The target is Stage 0 sporulation protein B (sporulation initiation phosphotransferase) from Marinococcus.

Target sequence: MKAEEKLDVLKHSRHDWMNVLQLLKTHAALGKVEELQKVIEKTTFKASHEAKLSNVQAPAFALELITFHWQEHWFSIDFEVEDSFSAELDDQKWTDFFQGLAARIDEQAERTRNNHLEISINQNDGGLPCLELDFEGELKSPGRLEQWIQKESVMIDMIEYIEVSTEHLYCVIVDQTGGQ

Starting minibinder sequence: SDPKRRAILQSIADIKDAYLAADQRLENAVIEEGLSIQETLNGRAPIKELMVPLLKRLLALVNS

Structure prediction before any mutation:
Amino acid sequence: MKAEEKLDVLKHSRHDWMNVLQLLKTHAALGKVEELQKVIEKTTFKASHEAKLSNVQAPAFALELITFHWQEHWFSIDFEVEDSFSAELDDQKWTDFFQGLAARIDEQAERTRNNHLEISINQNDGGLPCLELDFEGELKSPGRLEQWIQKESVMIDMIEYIEVSTEHLYCVIVDQTGGQ
Amino acid sequence: SDPKRRAILQSIADIKDAYLAADQRLENAVIEEGLSIQETLNGRAPIKELMVPLLKRLLALVNS
């Protein structure tokens, strides 16, 4: 990993915090109380889940999620980590899957629409690590995205549930090799 | 001017000052200690541990 990339992490992180602080100042000065509350709540939520993700011991995967919005994409993400999450993740596999998924969503997302992916990192009833994906937006070819997930991705044998339509994707992946 | 709004703006200014001090310490550590990318990412955790309680107190002030 190159020195420029670690300095880029600092630069982007600083930019994010300075943007938040400027938004807080602007909303407060204009008396926009509801918007001020929303920025505080969203910022606090994101910070707490980044901390939880850092503790999952999946450094490449964590880097991909945390730095996602510093790169250009046709969709946004939010993620959350279950409070009791304790399973180990296959870092390279989850990283490879997310990179491929993000590329496919960027290809398929209708660029004039608000496209958003919610990512939940949790454990199923058996204690195995799970990835829940909930996309909302507009997909040009939802069948191609579904086929990639089920037939071409590194997670093809681990899909517990998938439902894809033009405006929605919901997918549950259970990593049968995790936790070991 | 509204005393509550002034208190909120002062709290935001204080939070900014706390952030800038913590950010400078992280940057110095990255440069002087030669932190890896993972160590740099993890070094952001103390900043978040500082900022989250400050933001929660600001929210309480806004809601009061």

All structures here are computed, so every effect on binding is a prediction, not a measurement.

## Variant 1: R5Y+Y19K+L58Q

Predicted affinity after R5Y+Y19K+L58Q is greatly reduced. In the starting design, our first baseline, Arg5 meets the target's Ala28 and Ala29, Tyr19 lies against its Arg14, Trp17 and Met18, and Leu58 touches its Ile40. The variant cannot be placed reliably on the target, so its contacts cannot tell us which mutation matters most.

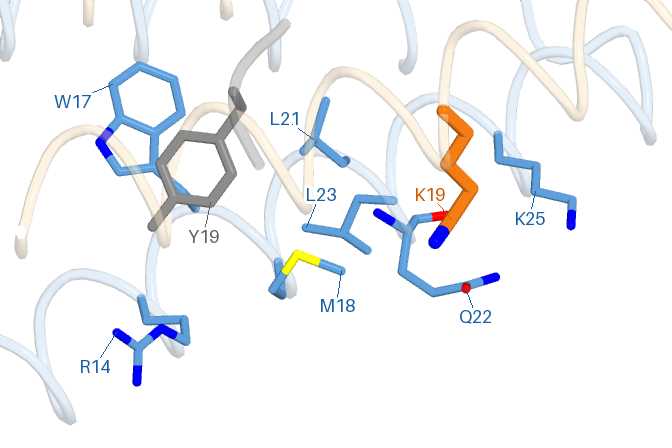
Y19K overlaid on the baseline pose near target Arg14, Trp17 and Met18, with the old side chain gray, the new one orange and target residues blue. These views use one predicted model apiece and draw its polar contacts as dashes; the text goes by what most predictions agree on, which may be fewer bonds.

## Variant 2: L41I+K56R

The L41I+K56R change leaves predicted affinity about the same. Binder Ile41 keeps leucine's contact with target Leu63 and adds Val9 and Thr67, while Arg56 only grazes target Thr44, where lysine rested. These similar side chains bring no net gain, and the baseline stays.

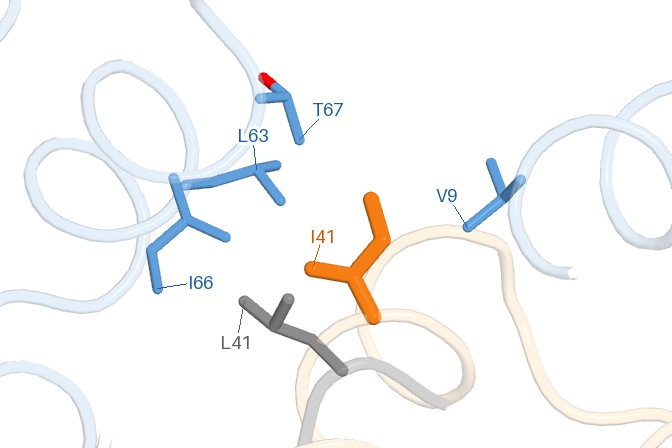
L41I beside target Val9, Leu63 and Thr67.

## Variant 3: I47L

Against the baseline, I47L is computed to help binding, and it is carried forward. Neither side chain touches the target consistently, so the benefit may be indirect. Nearby, binder Val30, Leu41 and Arg44 gain contacts with target Leu7, Pro59 and Leu10, respectively, although some other packing is lost.

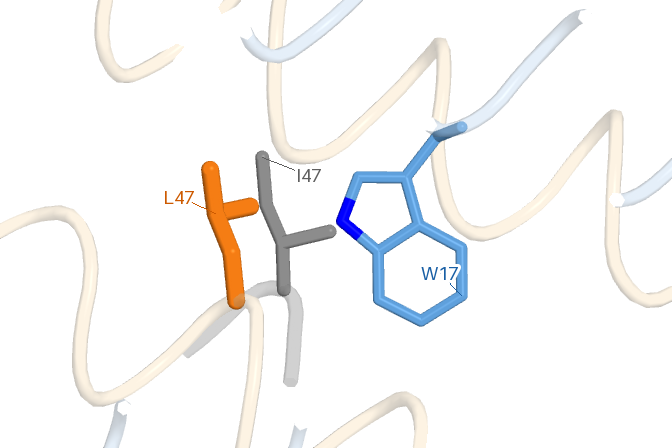
I47L with target Trp17.

## Variant 4: Y19D+R44M

With Y19D+R44M, the binder is expected to be far looser than the baseline. Asp19 only brushes target Trp17 and Met18, where tyrosine sat snugly. Met44 lies against target Val9 and Leu10 but gives up arginine's hydrogen bond to Ser13 and salt bridge to Glu50. A short, charged aspartate seems a poor substitute for an aromatic ring, though either mutation could contribute.

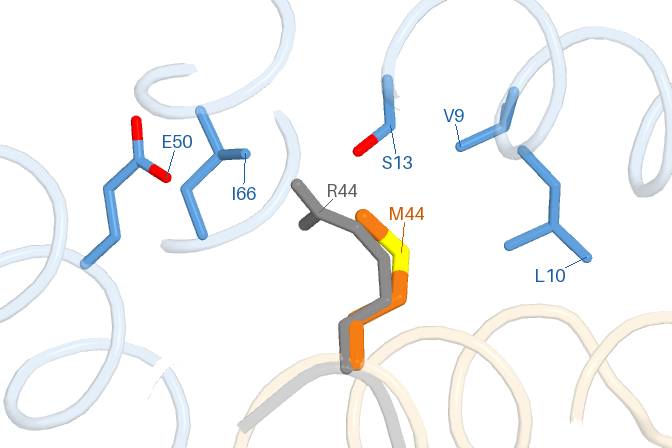
R44M among target Val9, Leu10, Ser13 and Glu50.

## Variant 5: L20F+L58M

Modelled affinity after L20F+L58M is reduced. Binder Phe20 keeps target Met18 and adds Arg14, while Met58 meets target Ile40 just as leucine did. Binder Lys48 loses target Trp17, but the contacts offer no clear explanation for the decline.

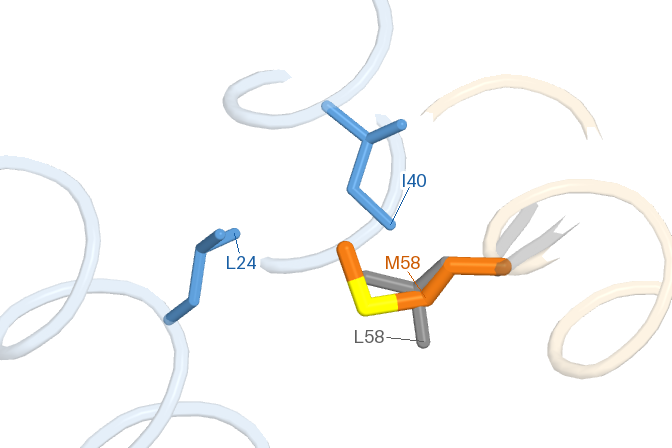
L58M near target Leu24 and Ile40.

## Variant 6: R5K

The R5K change does little to the binder's predicted affinity, and the baseline stands. Lysine lets go of target Ala28 but still touches Ala29 and hydrogen bonds to its backbone. Either long, positively charged donor appears to serve at this end of the first helix.

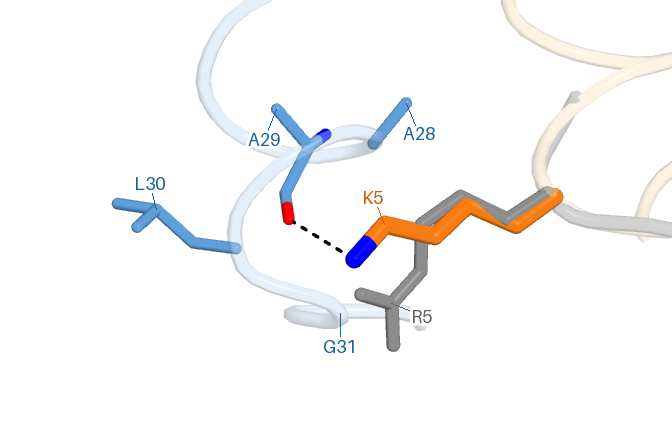
R5K beside target Ala28 and Ala29.

## Variant 7: R5L+Y19D

Compared with the baseline, R5L+Y19D is computed to be strongly negative for binding. No dependable bound arrangement emerges. Leucine's side chain cannot hydrogen bond to target Ala29, and aspartate lacks the ring that covered target Trp17 and Met18. Replacing binder Tyr19 again accompanies a large loss, which suggests that it is an anchor.

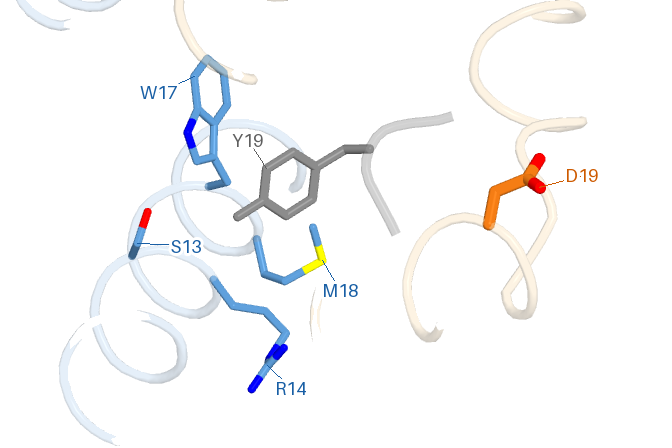
Y19D overlaid on the baseline pose near target Arg14, Trp17 and Met18.

## Variant 8: R5K+I37L+V52A

R5K+I37L+V52A is expected to bind more loosely than the baseline. Lys5 keeps the hydrogen bond to target Ala29, and Leu37 touches target Lys6 as well as Met1. Ala52, however, gives up valine's contacts with target Ala47 and Ser48 and only skims Thr44. Lost packing in the second helix is a plausible cause.

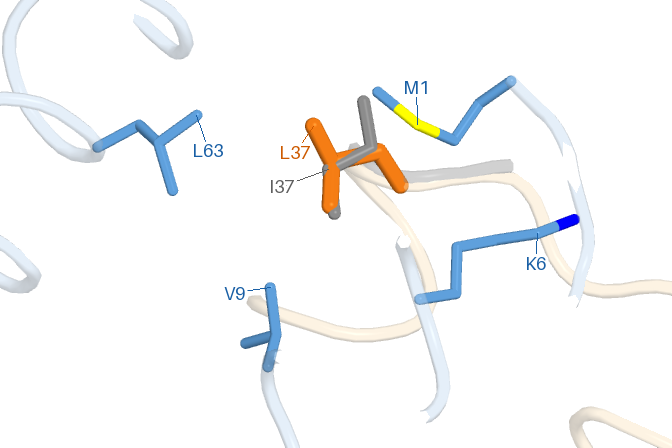
I37L near target Met1, Lys6, Val9 and Leu63.

## Variant 9: T40V+R44M

Predicted affinity after T40V+R44M is essentially unchanged, and neither mutation is kept. Val40 loses threonine's contact with target Leu10. Met44 again trades polar bonds for a nonpolar fit against target Val9 and Leu10. That this trade is tolerated points toward Y19D as the main problem in variant 4.

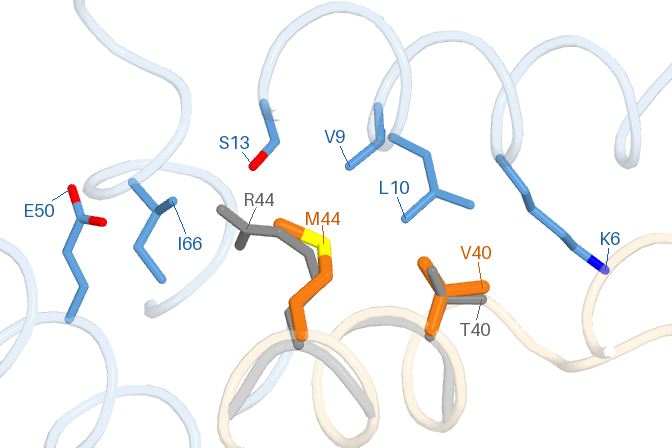
R44M and T40V with target Lys6, Val9, Leu10, Ser13 and Glu50.

## Variant 10: R5D+I15V

The R5D+I15V change decreases predicted affinity. Val15 still reaches target Leu21, but Asp5 makes no lasting contact, and binder Leu9 loses target Ala28. Aspartate has neither the reach nor the hydrogen bond donors of arginine, which may loosen this end, though the smaller valine could also contribute.

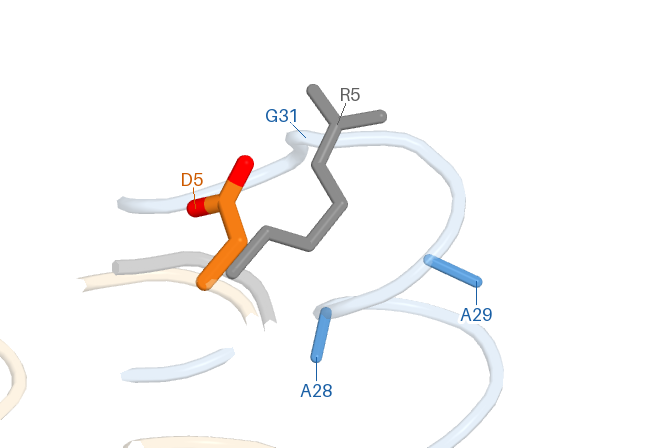
R5D near target Ala28, Ala29 and Gly31.

## Variant 11: K16M+L41F+A45V

Set against the baseline, K16M+L41F+A45V is computed to hurt binding. Met16 keeps target Leu21 but loses Met18, Phe41 shifts from target Pro59 to Leu63 and Ile66, and Val45 stays at the fringe of the interface. Binder Arg5 and Leu9 also lose some packing, leaving no single culprit.

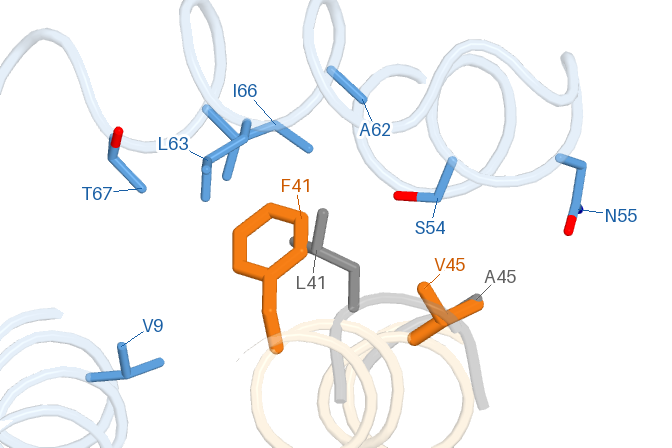
L41F and A45V with target Ser54, Asn55, Leu63 and Ile66.

## Variant 12: I37L

With I37L alone, binding is expected to be on par with the baseline, which stays. Isoleucine touched target Met1, whereas leucine also reaches Lys6, Val9 and Leu63, so extra contacts need not bring a benefit. Since R5K is also neutral alone, V52A becomes the likeliest cause of the loss in variant 8.

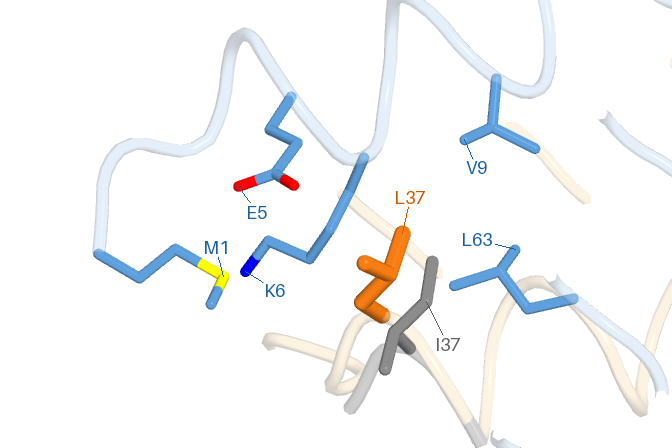
I37L among target Met1, Lys6, Val9 and Leu63.

## Variant 13: E27F+L58G

Modelled affinity after E27F+L58G falls sharply. Phe27 touches target Leu7 and Lys11 but forfeits glutamate's salt bridge to Arg14. Gly58 has no side chain to offer target Ile40, and glycine tends to destabilize helices. Binder Arg5 also loses its hydrogen bond to target Ala29. Either mutation, or both, could be responsible.

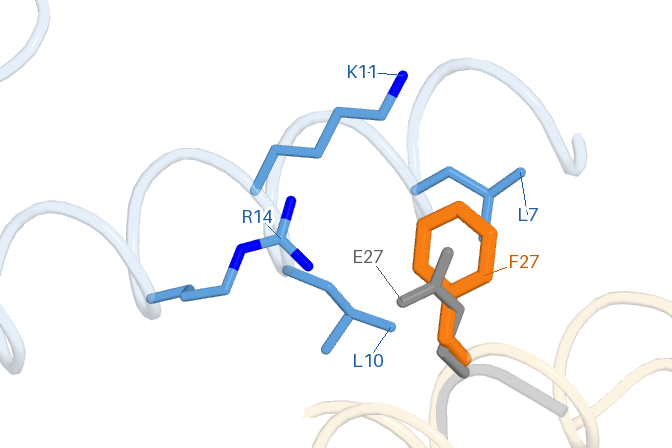
E27F beside target Leu7, Lys11 and Arg14.

## Variant 14: I37L+Q38L+L41Q

The I37L+Q38L+L41Q change lowers the binder's predicted affinity. Leu37 repeats its contacts from variant 12, and Leu38 adds target Leu63 to Pro59. Gln41 leaves target Pro59 for Leu63, while binder Arg44 loses its salt bridge to target Glu50. A polar amide may suit this greasy patch poorly, but Q38L cannot be ruled out.

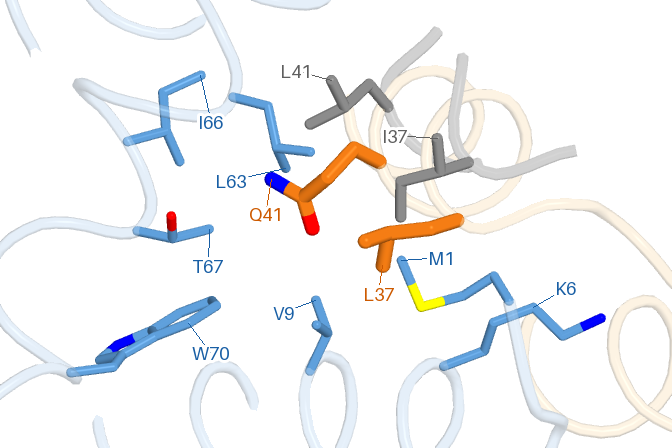
I37L and L41Q near target Met1, Lys6, Val9 and Leu63.

## Variant 15: N42E+R44M+K48N

Relative to the baseline, N42E+R44M+K48N is computed to favor binding, and all three mutations join I47L. Glu42 has no stable target contact, and Met44 retains target Leu10. Asn48 keeps target Ala47 and hydrogen bonds to Glu50, which previously formed salt bridges with binder Arg44 and Lys48. Those bridges appear dispensable, but the contacts do not explain the gain.

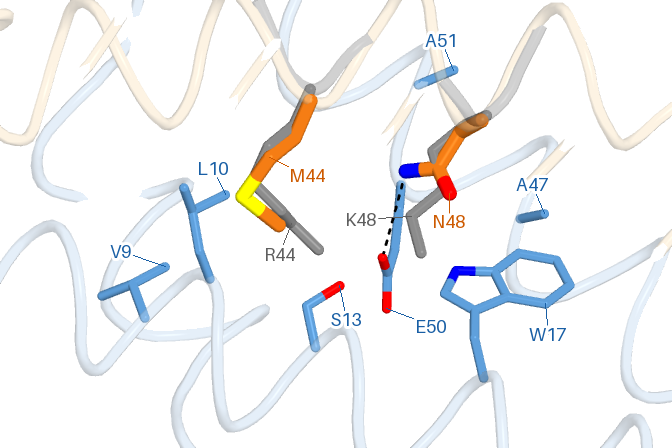
K48N and R44M with target Leu10, Ser13, Ala47 and Glu50.

## Variant 16: R5K+P53K

R5K+P53K is expected to bind more tightly, and it becomes the baseline. Lys5 preserves the hydrogen bond to target Ala29, while position 53 has no persistent target contact before or after. Proline disrupts helical hydrogen bonding, so replacing it may steady the second helix. R5K's earlier neutrality fits this reading, though on a different baseline. Elsewhere, binder Ala45 gains target Ala51, and Asn48 loses its bond to target Glu50.

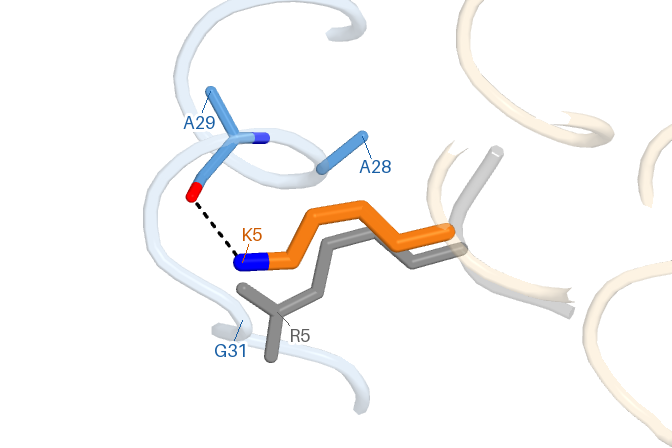
R5K near target Ala28, Ala29 and Gly31.

## Variant 17: M44V

Predicted affinity after M44V is reduced. Methionine nestles against target Val9 and Leu10, whereas valine scarcely reaches Leu10. Arginine also reached that leucine, so length probably matters here. Valine's weaker preference for helices may add to the cost.

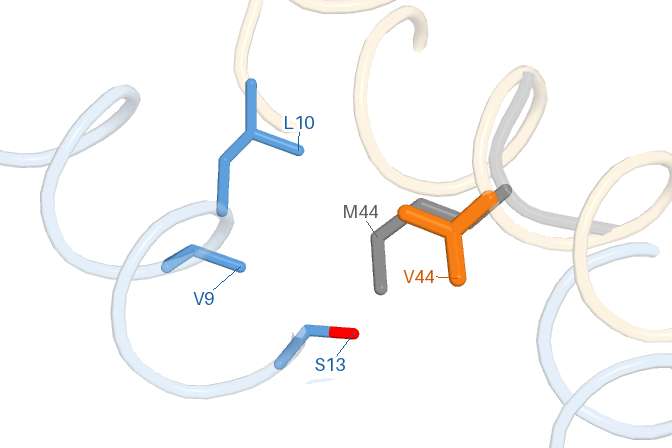
M44V beside target Val9, Leu10 and Ser13.

## Variant 18: N63K

The N63K change does not appreciably alter predicted affinity and is not kept. At the end of the binder's second helix, asparagine's hydrogen bond to target Gln37 gives way to packing against that residue and a salt bridge to Glu41. It looks like an even exchange.

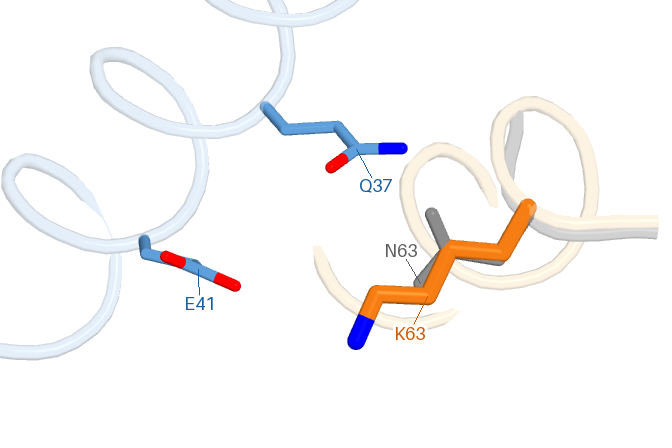
N63K with target Gln37 and Glu41.

## What this target wants

The best design carries R5K+N42E+R44M+I47L+K48N+P53K and is predicted to bind far better than the starting design, with a confidently modelled interface.

Final sequence: SDPKKRAILQSIADIKDAYLAADQRLENAVIEEGLSIQETLEGMAPLNELMVKLLKRLLALVNS

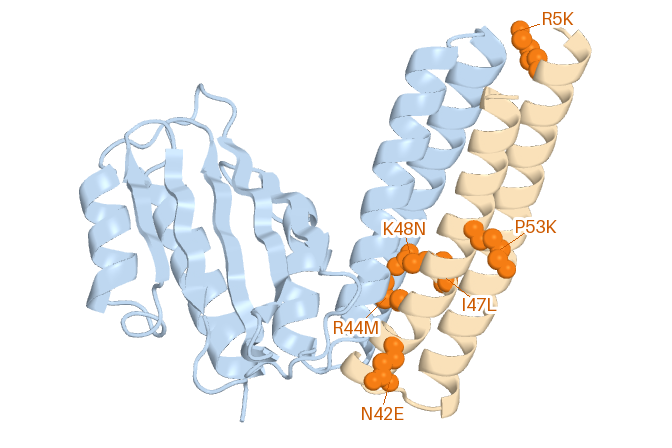
The final complex, with the target pale blue, the binder pale orange and side chains that differ from the start as orange spheres.

Along the binder's first helix, the predictions favor aromatic Tyr19 against target Arg14, Trp17 and Met18, with acidic Asp23 and Glu27 pairing with that arginine. Position 5 suits lysine or arginine, donating a hydrogen bond to the backbone of target Ala29.

Along the second helix, they favor mostly nonpolar packing: leucine or isoleucine at 37 and 41 near target Met1, Pro59 and Leu63, a long side chain at 44 reaching target Leu10, Val52 against target Ala47, and Leu58 against target Ile40. Leu47, the Glu42, Met44 and Asn48 combination, and probably the removal of Pro53 are favored too, so positions with little direct contact deserve attention.

The predictions argue against shortening position 44 to valine. More tentatively, because these mutations came with others, they discourage a charge at 19, aspartate at 5, alanine at 52, phenylalanine or glutamine at 41, and replacing Glu27 or Leu58.